How can a binder grip a surface where oily and aromatic side chains lie among acidic ones that prefer to stay in water? That is the problem posed by this largely helical site on a bacterial TIGR01741 family protein, and the binder facing it is a nanobody. All structures and binding outcomes here are computed, and none is measured.

Target sequence: MTFEEKQSEMYNKIANEISGMIPVEWEKVYTIAYLDDEGGEVVFNYTKPGSDELNYYTDISRDYNISEKIFDDLWMNLYYLFMNLRDLFK

Starting nanobody: EVQLLESGGGEVQPGGSLRLSCAASGFAVSDYYMSWYRQAPGKQREWVSVIRPSGTILYAESVKGRFTISRDNAKNTLYLQMSSLRAEDTAVYYCAKDNLIRIRISLYWGQGTLVTVKP

Modelled complex:
Amino acid sequence: MTFEEKQSEMYNKIANEISGMIPVEWEKVYTIAYLDDEGGEVVFNYTKPGSDELNYYTDISRDYNISEKIFDDLWMNLYYLFMNLRDLFK
Amino acid sequence: EVQLLESGGGEVQPGGSLRLSCAASGFAVSDYYMSWYRQAPGKQREWVSVIRPSGTILYAESVKGRFTISRDNAKNTLYLQMSSLRAEDTAVYYCAKDNLIRIRISLYWGQGTLVTVKP
């Protein structure tokens, strides 16, 4: 598998994980990770079809009555995917 | 006081096995995301595996099928069973306590234990 194919596979895994965390139809996702030796942070925001309004990932648990524990476990999957993506570029 | 003490590193031939241990004090390993990281010479530290309070486990793609994370809650100890070792597994291995605070991870590290896989 080429580097470009591996990179595309990792991007697809991240997109799929974020899609599973958003319980409604969405059109665009904006995501960024800040990772260092002390830990990290992953953020994402999304738009709904036909709207440019940004919806914040931090509001999903409250807005859709998803348990914080369930949401946090899904977010941790995303965090480790970004860790794997970072290691691809080492 | 939180402390993590790794042990079990050493030299091994390709295809060999090692078991790493991480003795924890100051907290219960069953209450936290507990993880292994590694750092090869000249490279950034990379994540290896995590075990959750629920017991659910995730692995980095590079180690899936070869490494097994586990814990012994009575001994407050985390383990990494490594098998089918390769030269690229040569690294210092760190035990970590992954603190999730409002969707941010903050890590507490042990001192590390060196694993060398001979060419």

Residues are numbered sequentially along each chain, not by an antibody scheme. Each trial makes one swap in the incumbent, the best nanobody so far.

Q: Is swapping tyrosine 33 to histidine, in CDR1, predicted to strengthen or weaken binding?

A: It is predicted to weaken it, so tyrosine stays. Neither the starting design nor this variant can be placed reliably on the target, so contacts cannot explain the loss.

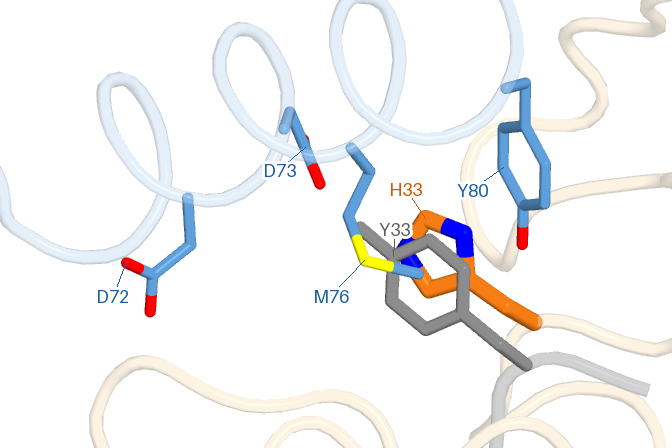
Tyrosine 33 to histidine, with the old side chain in gray, the new one in orange, and target residues Asp72, Asp73, Met76 and Tyr80 in blue. Throughout, dashed lines are the polar contacts of just the one model drawn; the text follows the consensus of the predictions, so the two can differ.

Q: Does isoleucine 103 to tyrosine, in CDR3, compromise binding?

A: No, it greatly strengthens predicted binding, and this variant becomes the incumbent. The nanobody now takes a well-defined position, with its Tyr103 against the target's Tyr57, Thr58, Phe71 and Trp75. The ring probably fits this aromatic patch better than isoleucine, which branches close to the backbone.

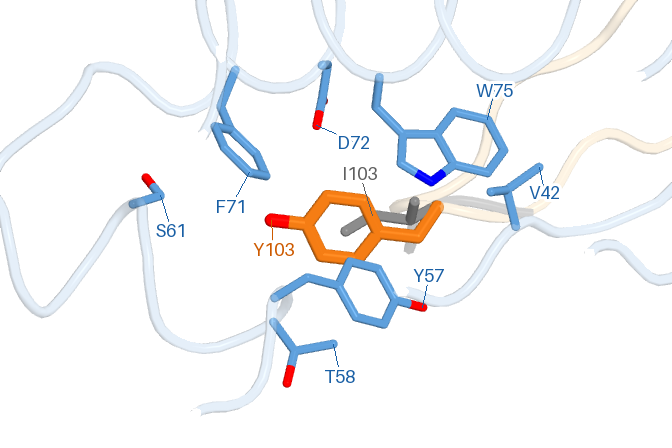
Isoleucine 103 to tyrosine, with target residues Tyr57, Thr58, Phe71 and Trp75.

Q: Should isoleucine 105 to valine, also in CDR3, be avoided?

A: No, it boosts predicted binding and is carried forward. Both residues make a backbone-to-backbone hydrogen bond with the target's Gly40 and rest against its Trp75, Met76 and Tyr79. With the contacts unchanged, one inference is that valine, a carbon smaller, fits a tight space more easily.

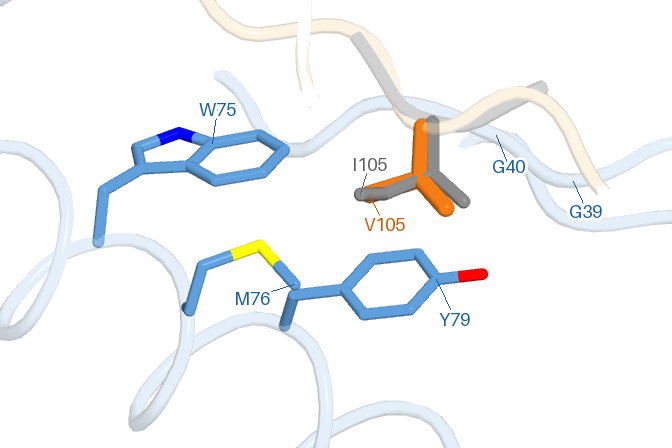
Isoleucine 105 to valine, with target residues Gly40, Trp75, Met76 and Tyr79.

Q: Is valine 105 to leucine likely to hurt the interaction?

A: Yes, it is predicted to hurt it badly, and valine stays. Leucine keeps the same partners, and the binder's Arg45 even gains a backbone hydrogen bond to the target's Lys90, so the contacts do not explain the drop. Leucine's extra bulk, branching farther out, may fit poorly.

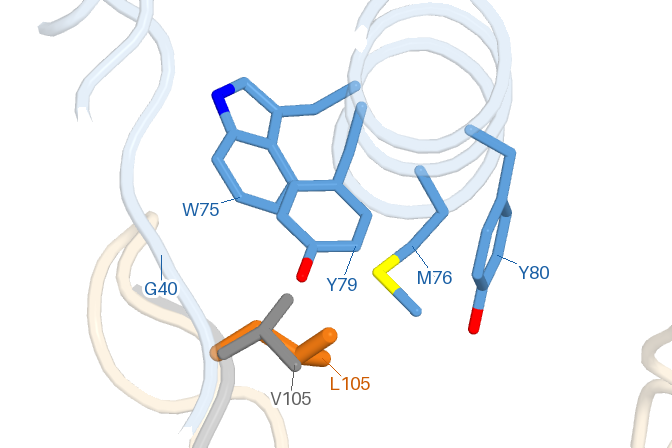
Valine 105 to leucine, with target residues Gly40, Trp75, Met76 and Tyr79.

Q: Will the valine 105 to alanine variant bind the target worse?

A: Yes, far worse in the prediction, so it is dropped. The nanobody no longer settles into a reliable position. A lone methyl group presumably covers too little of the hydrophobic surface that valine occupies.

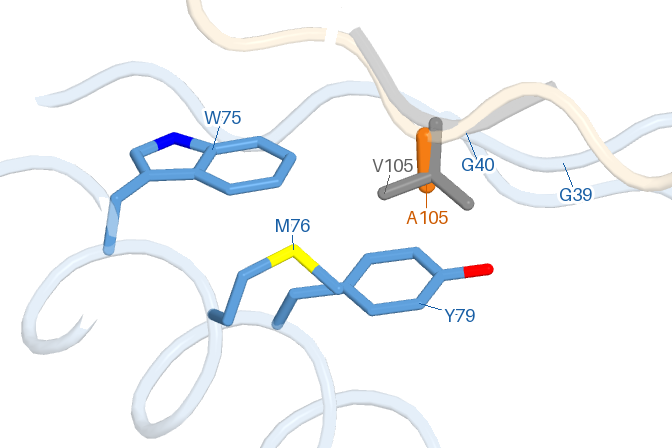
Valine 105 to alanine, with target residues Gly40, Trp75, Met76 and Tyr79.

Q: Is serine 106 to arginine, in CDR3, predicted to strengthen or weaken binding?

A: Neither; predicted binding stays about the same, and the incumbent stands. Both residues only graze the target's Glu38, and the added positive charge forms no salt bridge with it.

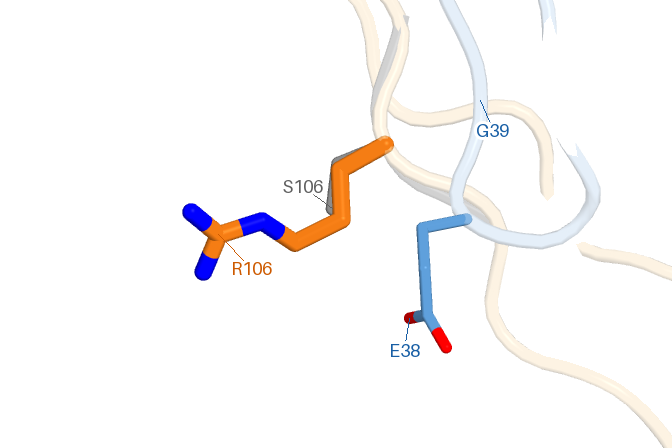
Serine 106 to arginine, with target residues Glu38 and Gly39.

Q: Does tyrosine 103 to arginine compromise binding?

A: Yes, modelled binding is compromised, so tyrosine remains. Arginine still lies against the target's Tyr57, Phe71 and Trp75 and adds salt bridges to its Glu68 and Asp72, but loses touch with Thr58. The new charge pairs apparently do not repay the cost of putting a charged group on an aromatic patch.

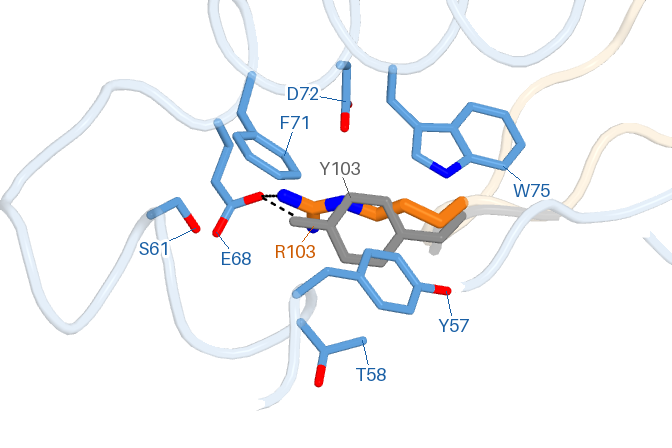
Tyrosine 103 to arginine, with target residues Tyr57, Glu68, Phe71, Asp72 and Trp75.

Q: Should arginine 52 to phenylalanine, in CDR2, be avoided?

A: No, computed binding improves, making this the new incumbent. Arginine's hydrogen bond to the target's Asn77 gives way to a ring lying across Asp73, Met76 and Asn77, and the binder's Ser54 gains a hydrogen bond to that same Asp73. Farther off, the binder's Arg45 moves its backbone hydrogen bond from target Arg86 to Lys90, and the binder's Glu46 stops pressing on target Asp87. Broader packing against the helix is the likely benefit.

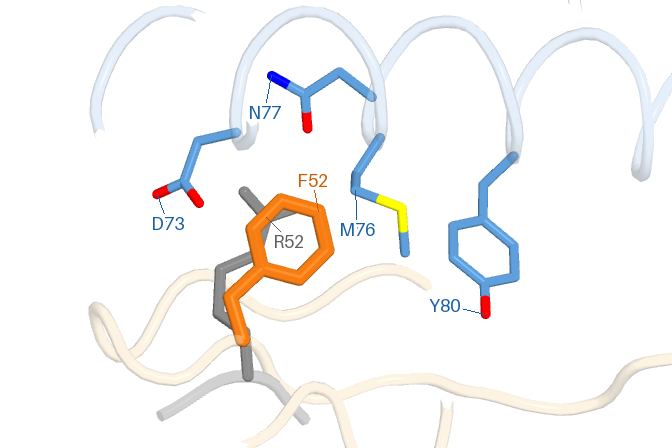
Arginine 52 to phenylalanine, with target residues Asp73, Met76, Asn77 and Tyr80.

Q: Is tyrosine 33 to asparagine likely to hurt the interaction?

A: Yes, the predicted loss is large, and tyrosine is kept. Tyrosine hydrogen-bonds to the target's Asp73 and leans on its Met76, whereas asparagine only brushes Met76 and Tyr80. Despite a few new contacts elsewhere, the binder's Phe52 and Ser54 also lose hold of target Asp73. Asparagine seems too short to provide either of tyrosine's interactions.

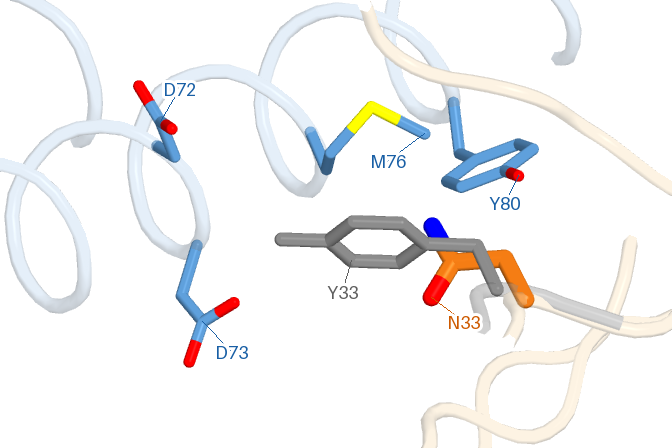
Tyrosine 33 to asparagine, with target residues Asp73, Met76 and Tyr80.

Q: Will the tyrosine 103 to leucine variant bind worse?

A: No, it is expected to bind about equally, and the incumbent is unchanged. Leucine meets the same target residues, Tyr57, Thr58, Phe71 and Trp75. This suggests that the patch needs hydrophobic bulk of a suitable shape, which need not be a ring.

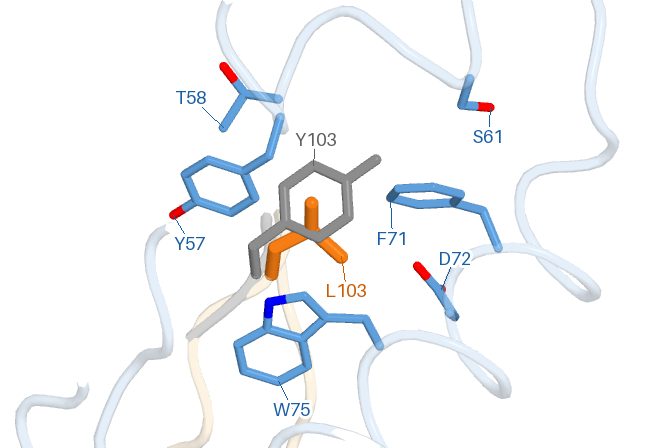
Tyrosine 103 to leucine, with target residues Tyr57, Thr58, Phe71 and Trp75.

Q: With Phe52 now in the binder, is valine 105 to alanine predicted to strengthen or weaken binding?

A: It is predicted to weaken it, so valine stays. This time the nanobody holds its position, and alanine keeps the backbone bond to the target's Gly40 and contact with Trp75 and Tyr79, but no longer reaches Met76. New packing by the binder's Tyr37 on target Met83, and by its Phe52 on target Tyr80, apparently cannot compensate.

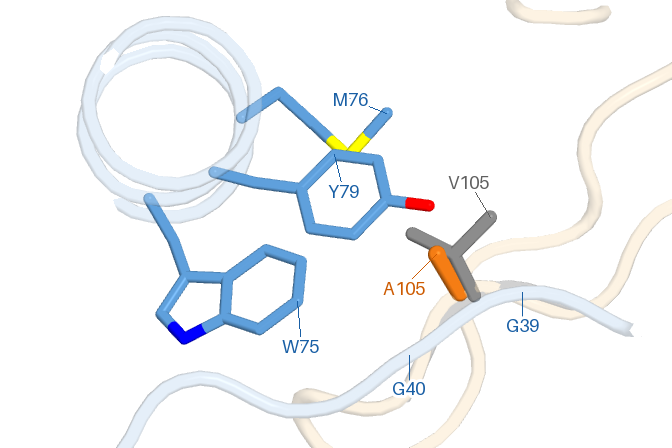
Valine 105 to alanine, with target residues Gly39, Gly40, Trp75, Met76 and Tyr79.

Q: Does serine 35 to valine, in CDR1, compromise binding?

A: No, it strengthens predicted binding and joins the incumbent. Either residue only skims the target's Tyr80, so the effect may be indirect. The binder's Trp47 trades a backbone hydrogen bond to target Asp87 for a hydrogen bond to Asn84, and the binder's Arg102 gains a salt bridge with target Glu68. Meanwhile the binder's Asp98 loses a hydrogen bond to target Tyr80, and its Leu100 loses packing against target Asp72.

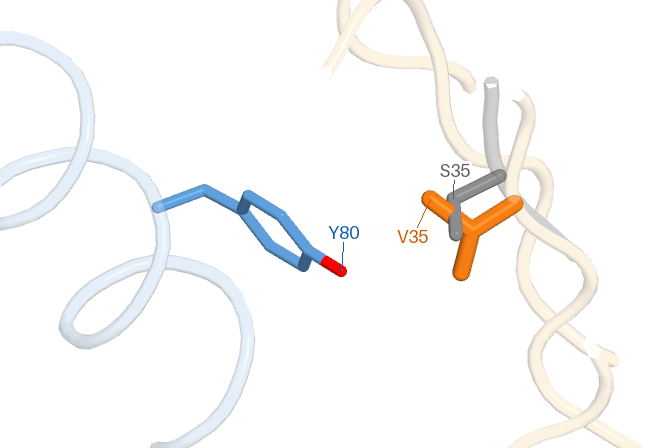
Serine 35 to valine, with target residue Tyr80.

Q: Should phenylalanine 52 to threonine be avoided?

A: Yes, predicted binding drops sharply, and phenylalanine stays. Where the ring covers the target's Asp73, Met76 and Asn77, threonine makes no lasting contact, probably for lack of reach. The hydrogen bond from the binder's Ser54 to target Asp73 goes too.

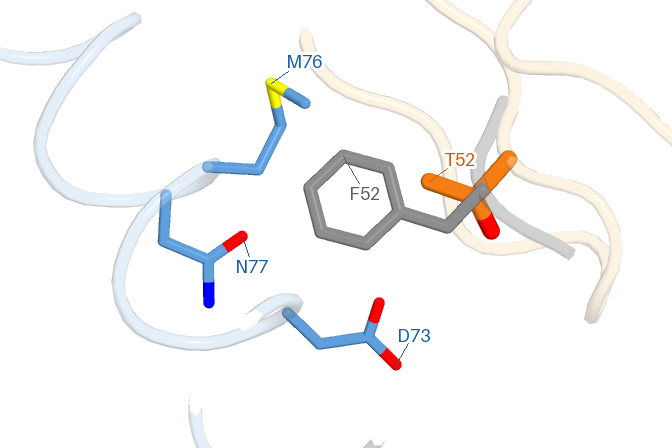
Phenylalanine 52 to threonine, with target residues Asp73, Met76 and Asn77.

Q: Is phenylalanine 52 to aspartate likely to hurt the interaction?

A: Yes, it is predicted to hurt it severely, so the swap is discarded. Aspartate gives up the ring's packing and sets a negative charge beside the target's Asp73, which probably repels it. The binder's Trp47 and Ser54 also lose their hydrogen bonds to the target.

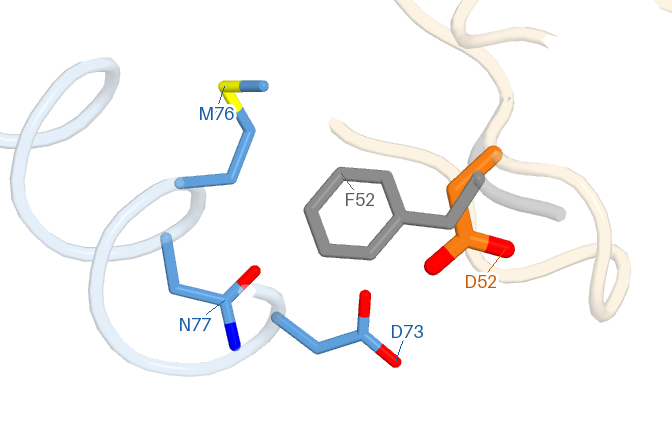
Phenylalanine 52 to aspartate, with target residues Asp73, Met76 and Asn77.

Q: Will proline 53 to serine, in CDR2, make the nanobody bind worse?

A: No, modelled binding is about equal, and proline remains. Neither residue keeps in touch with the target, which may be why the swap matters so little.

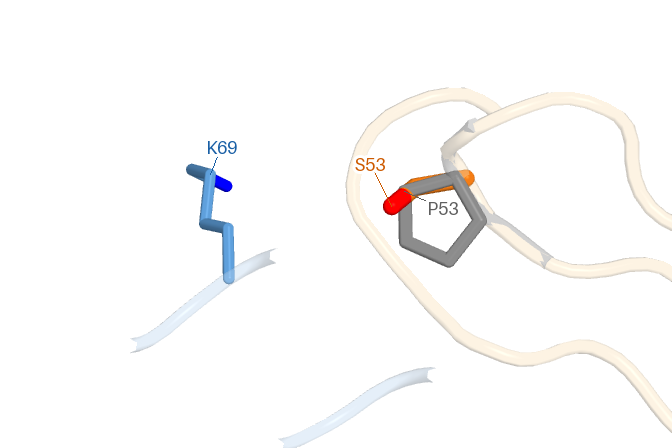
Proline 53 to serine, with target residue Lys69.

Q: Is tyrosine 103 to phenylalanine predicted to strengthen or weaken binding?

A: Neither; the prediction hardly moves, and tyrosine stays. Both rings sit against the target's Tyr57, Thr58, Phe71 and Trp75, so the hydroxyl appears dispensable.

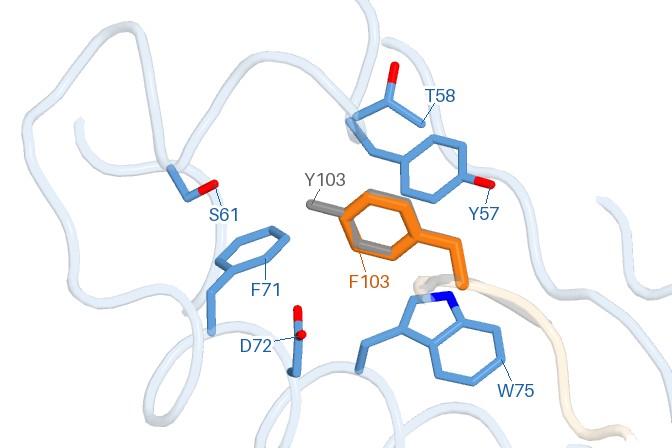
Tyrosine 103 to phenylalanine, with target residues Tyr57, Thr58, Phe71 and Trp75.

Q: Does valine 105 to asparagine compromise binding?

A: Yes, predicted binding suffers, and valine is retained. Asparagine preserves the backbone bond to the target's Gly40 and contact with Gly39, Trp75 and Tyr79 but, like alanine, loses Met76. The binder's Leu100 gains packing while its Arg102 loses its salt bridges. A polar amide probably suits this hydrophobic spot poorly.

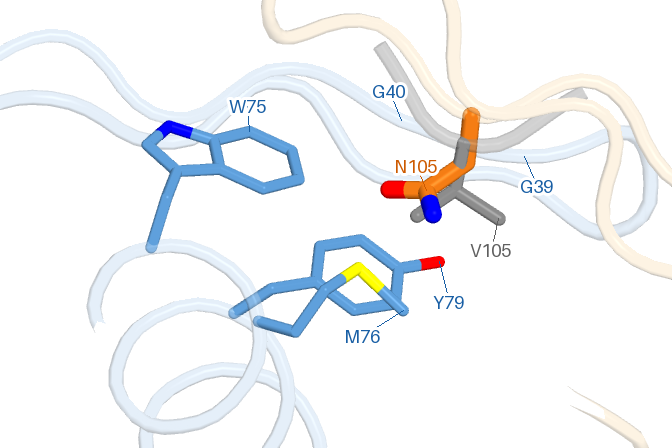
Valine 105 to asparagine, with target residues Gly39, Gly40, Trp75, Met76 and Tyr79.

Q: Should arginine 104 to asparagine, in CDR3, be avoided?

A: Not necessarily; it is predicted to be neutral, and the incumbent stands. Arginine lies against the target's Glu41 in a salt bridge, while asparagine makes only glancing contact with Gly40, Glu41 and Trp75. That bridge seems to add little, perhaps because water competes for both charges.

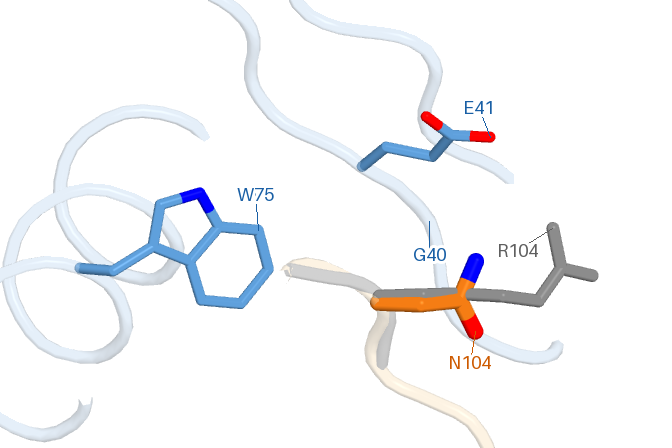
Arginine 104 to asparagine, with target residues Gly40, Glu41 and Trp75.

The best design overall combines serine 35 to valine, arginine 52 to phenylalanine, isoleucine 103 to tyrosine and isoleucine 105 to valine. It is predicted to bind far better than the start, with a confidently modelled interface.

Final nanobody: EVQLLESGGGEVQPGGSLRLSCAASGFAVSDYYMVWYRQAPGKQREWVSVIFPSGTILYAESVKGRFTISRDNAKNTLYLQMSSLRAEDTAVYYCAKDNLIRYRVSLYWGQGTLVTVKP

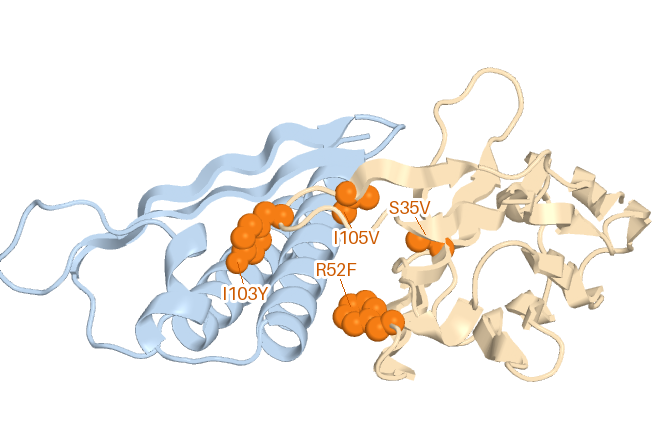
The whole final complex, with the target in pale blue, the binder in pale orange, and the side chains that differ from the start as orange spheres.

Against this target, the predictions favor well-fitted hydrophobic side chains over added charge. Binder position 103 wants tyrosine, phenylalanine or leucine on the target's aromatic patch of Tyr57, Phe71 and Trp75. Position 105 does best with valine, which touches the target's Trp75, Met76 and Tyr79 while its backbone bonds to Gly40. Along the helix bearing the target's Asp73 and Met76, the predictions favor phenylalanine at binder position 52 and tyrosine at 33, with valine at 35 perhaps helping indirectly. Binder positions 53, 104 and 106 each tolerate the one swap tried.

The predictions argue against isoleucine or arginine at 103, larger, smaller or polar replacements for valine at 105, and histidine or asparagine at 33. At 52 they disfavor giving up the ring, above all for a short side chain or an acid facing the target's Asp73.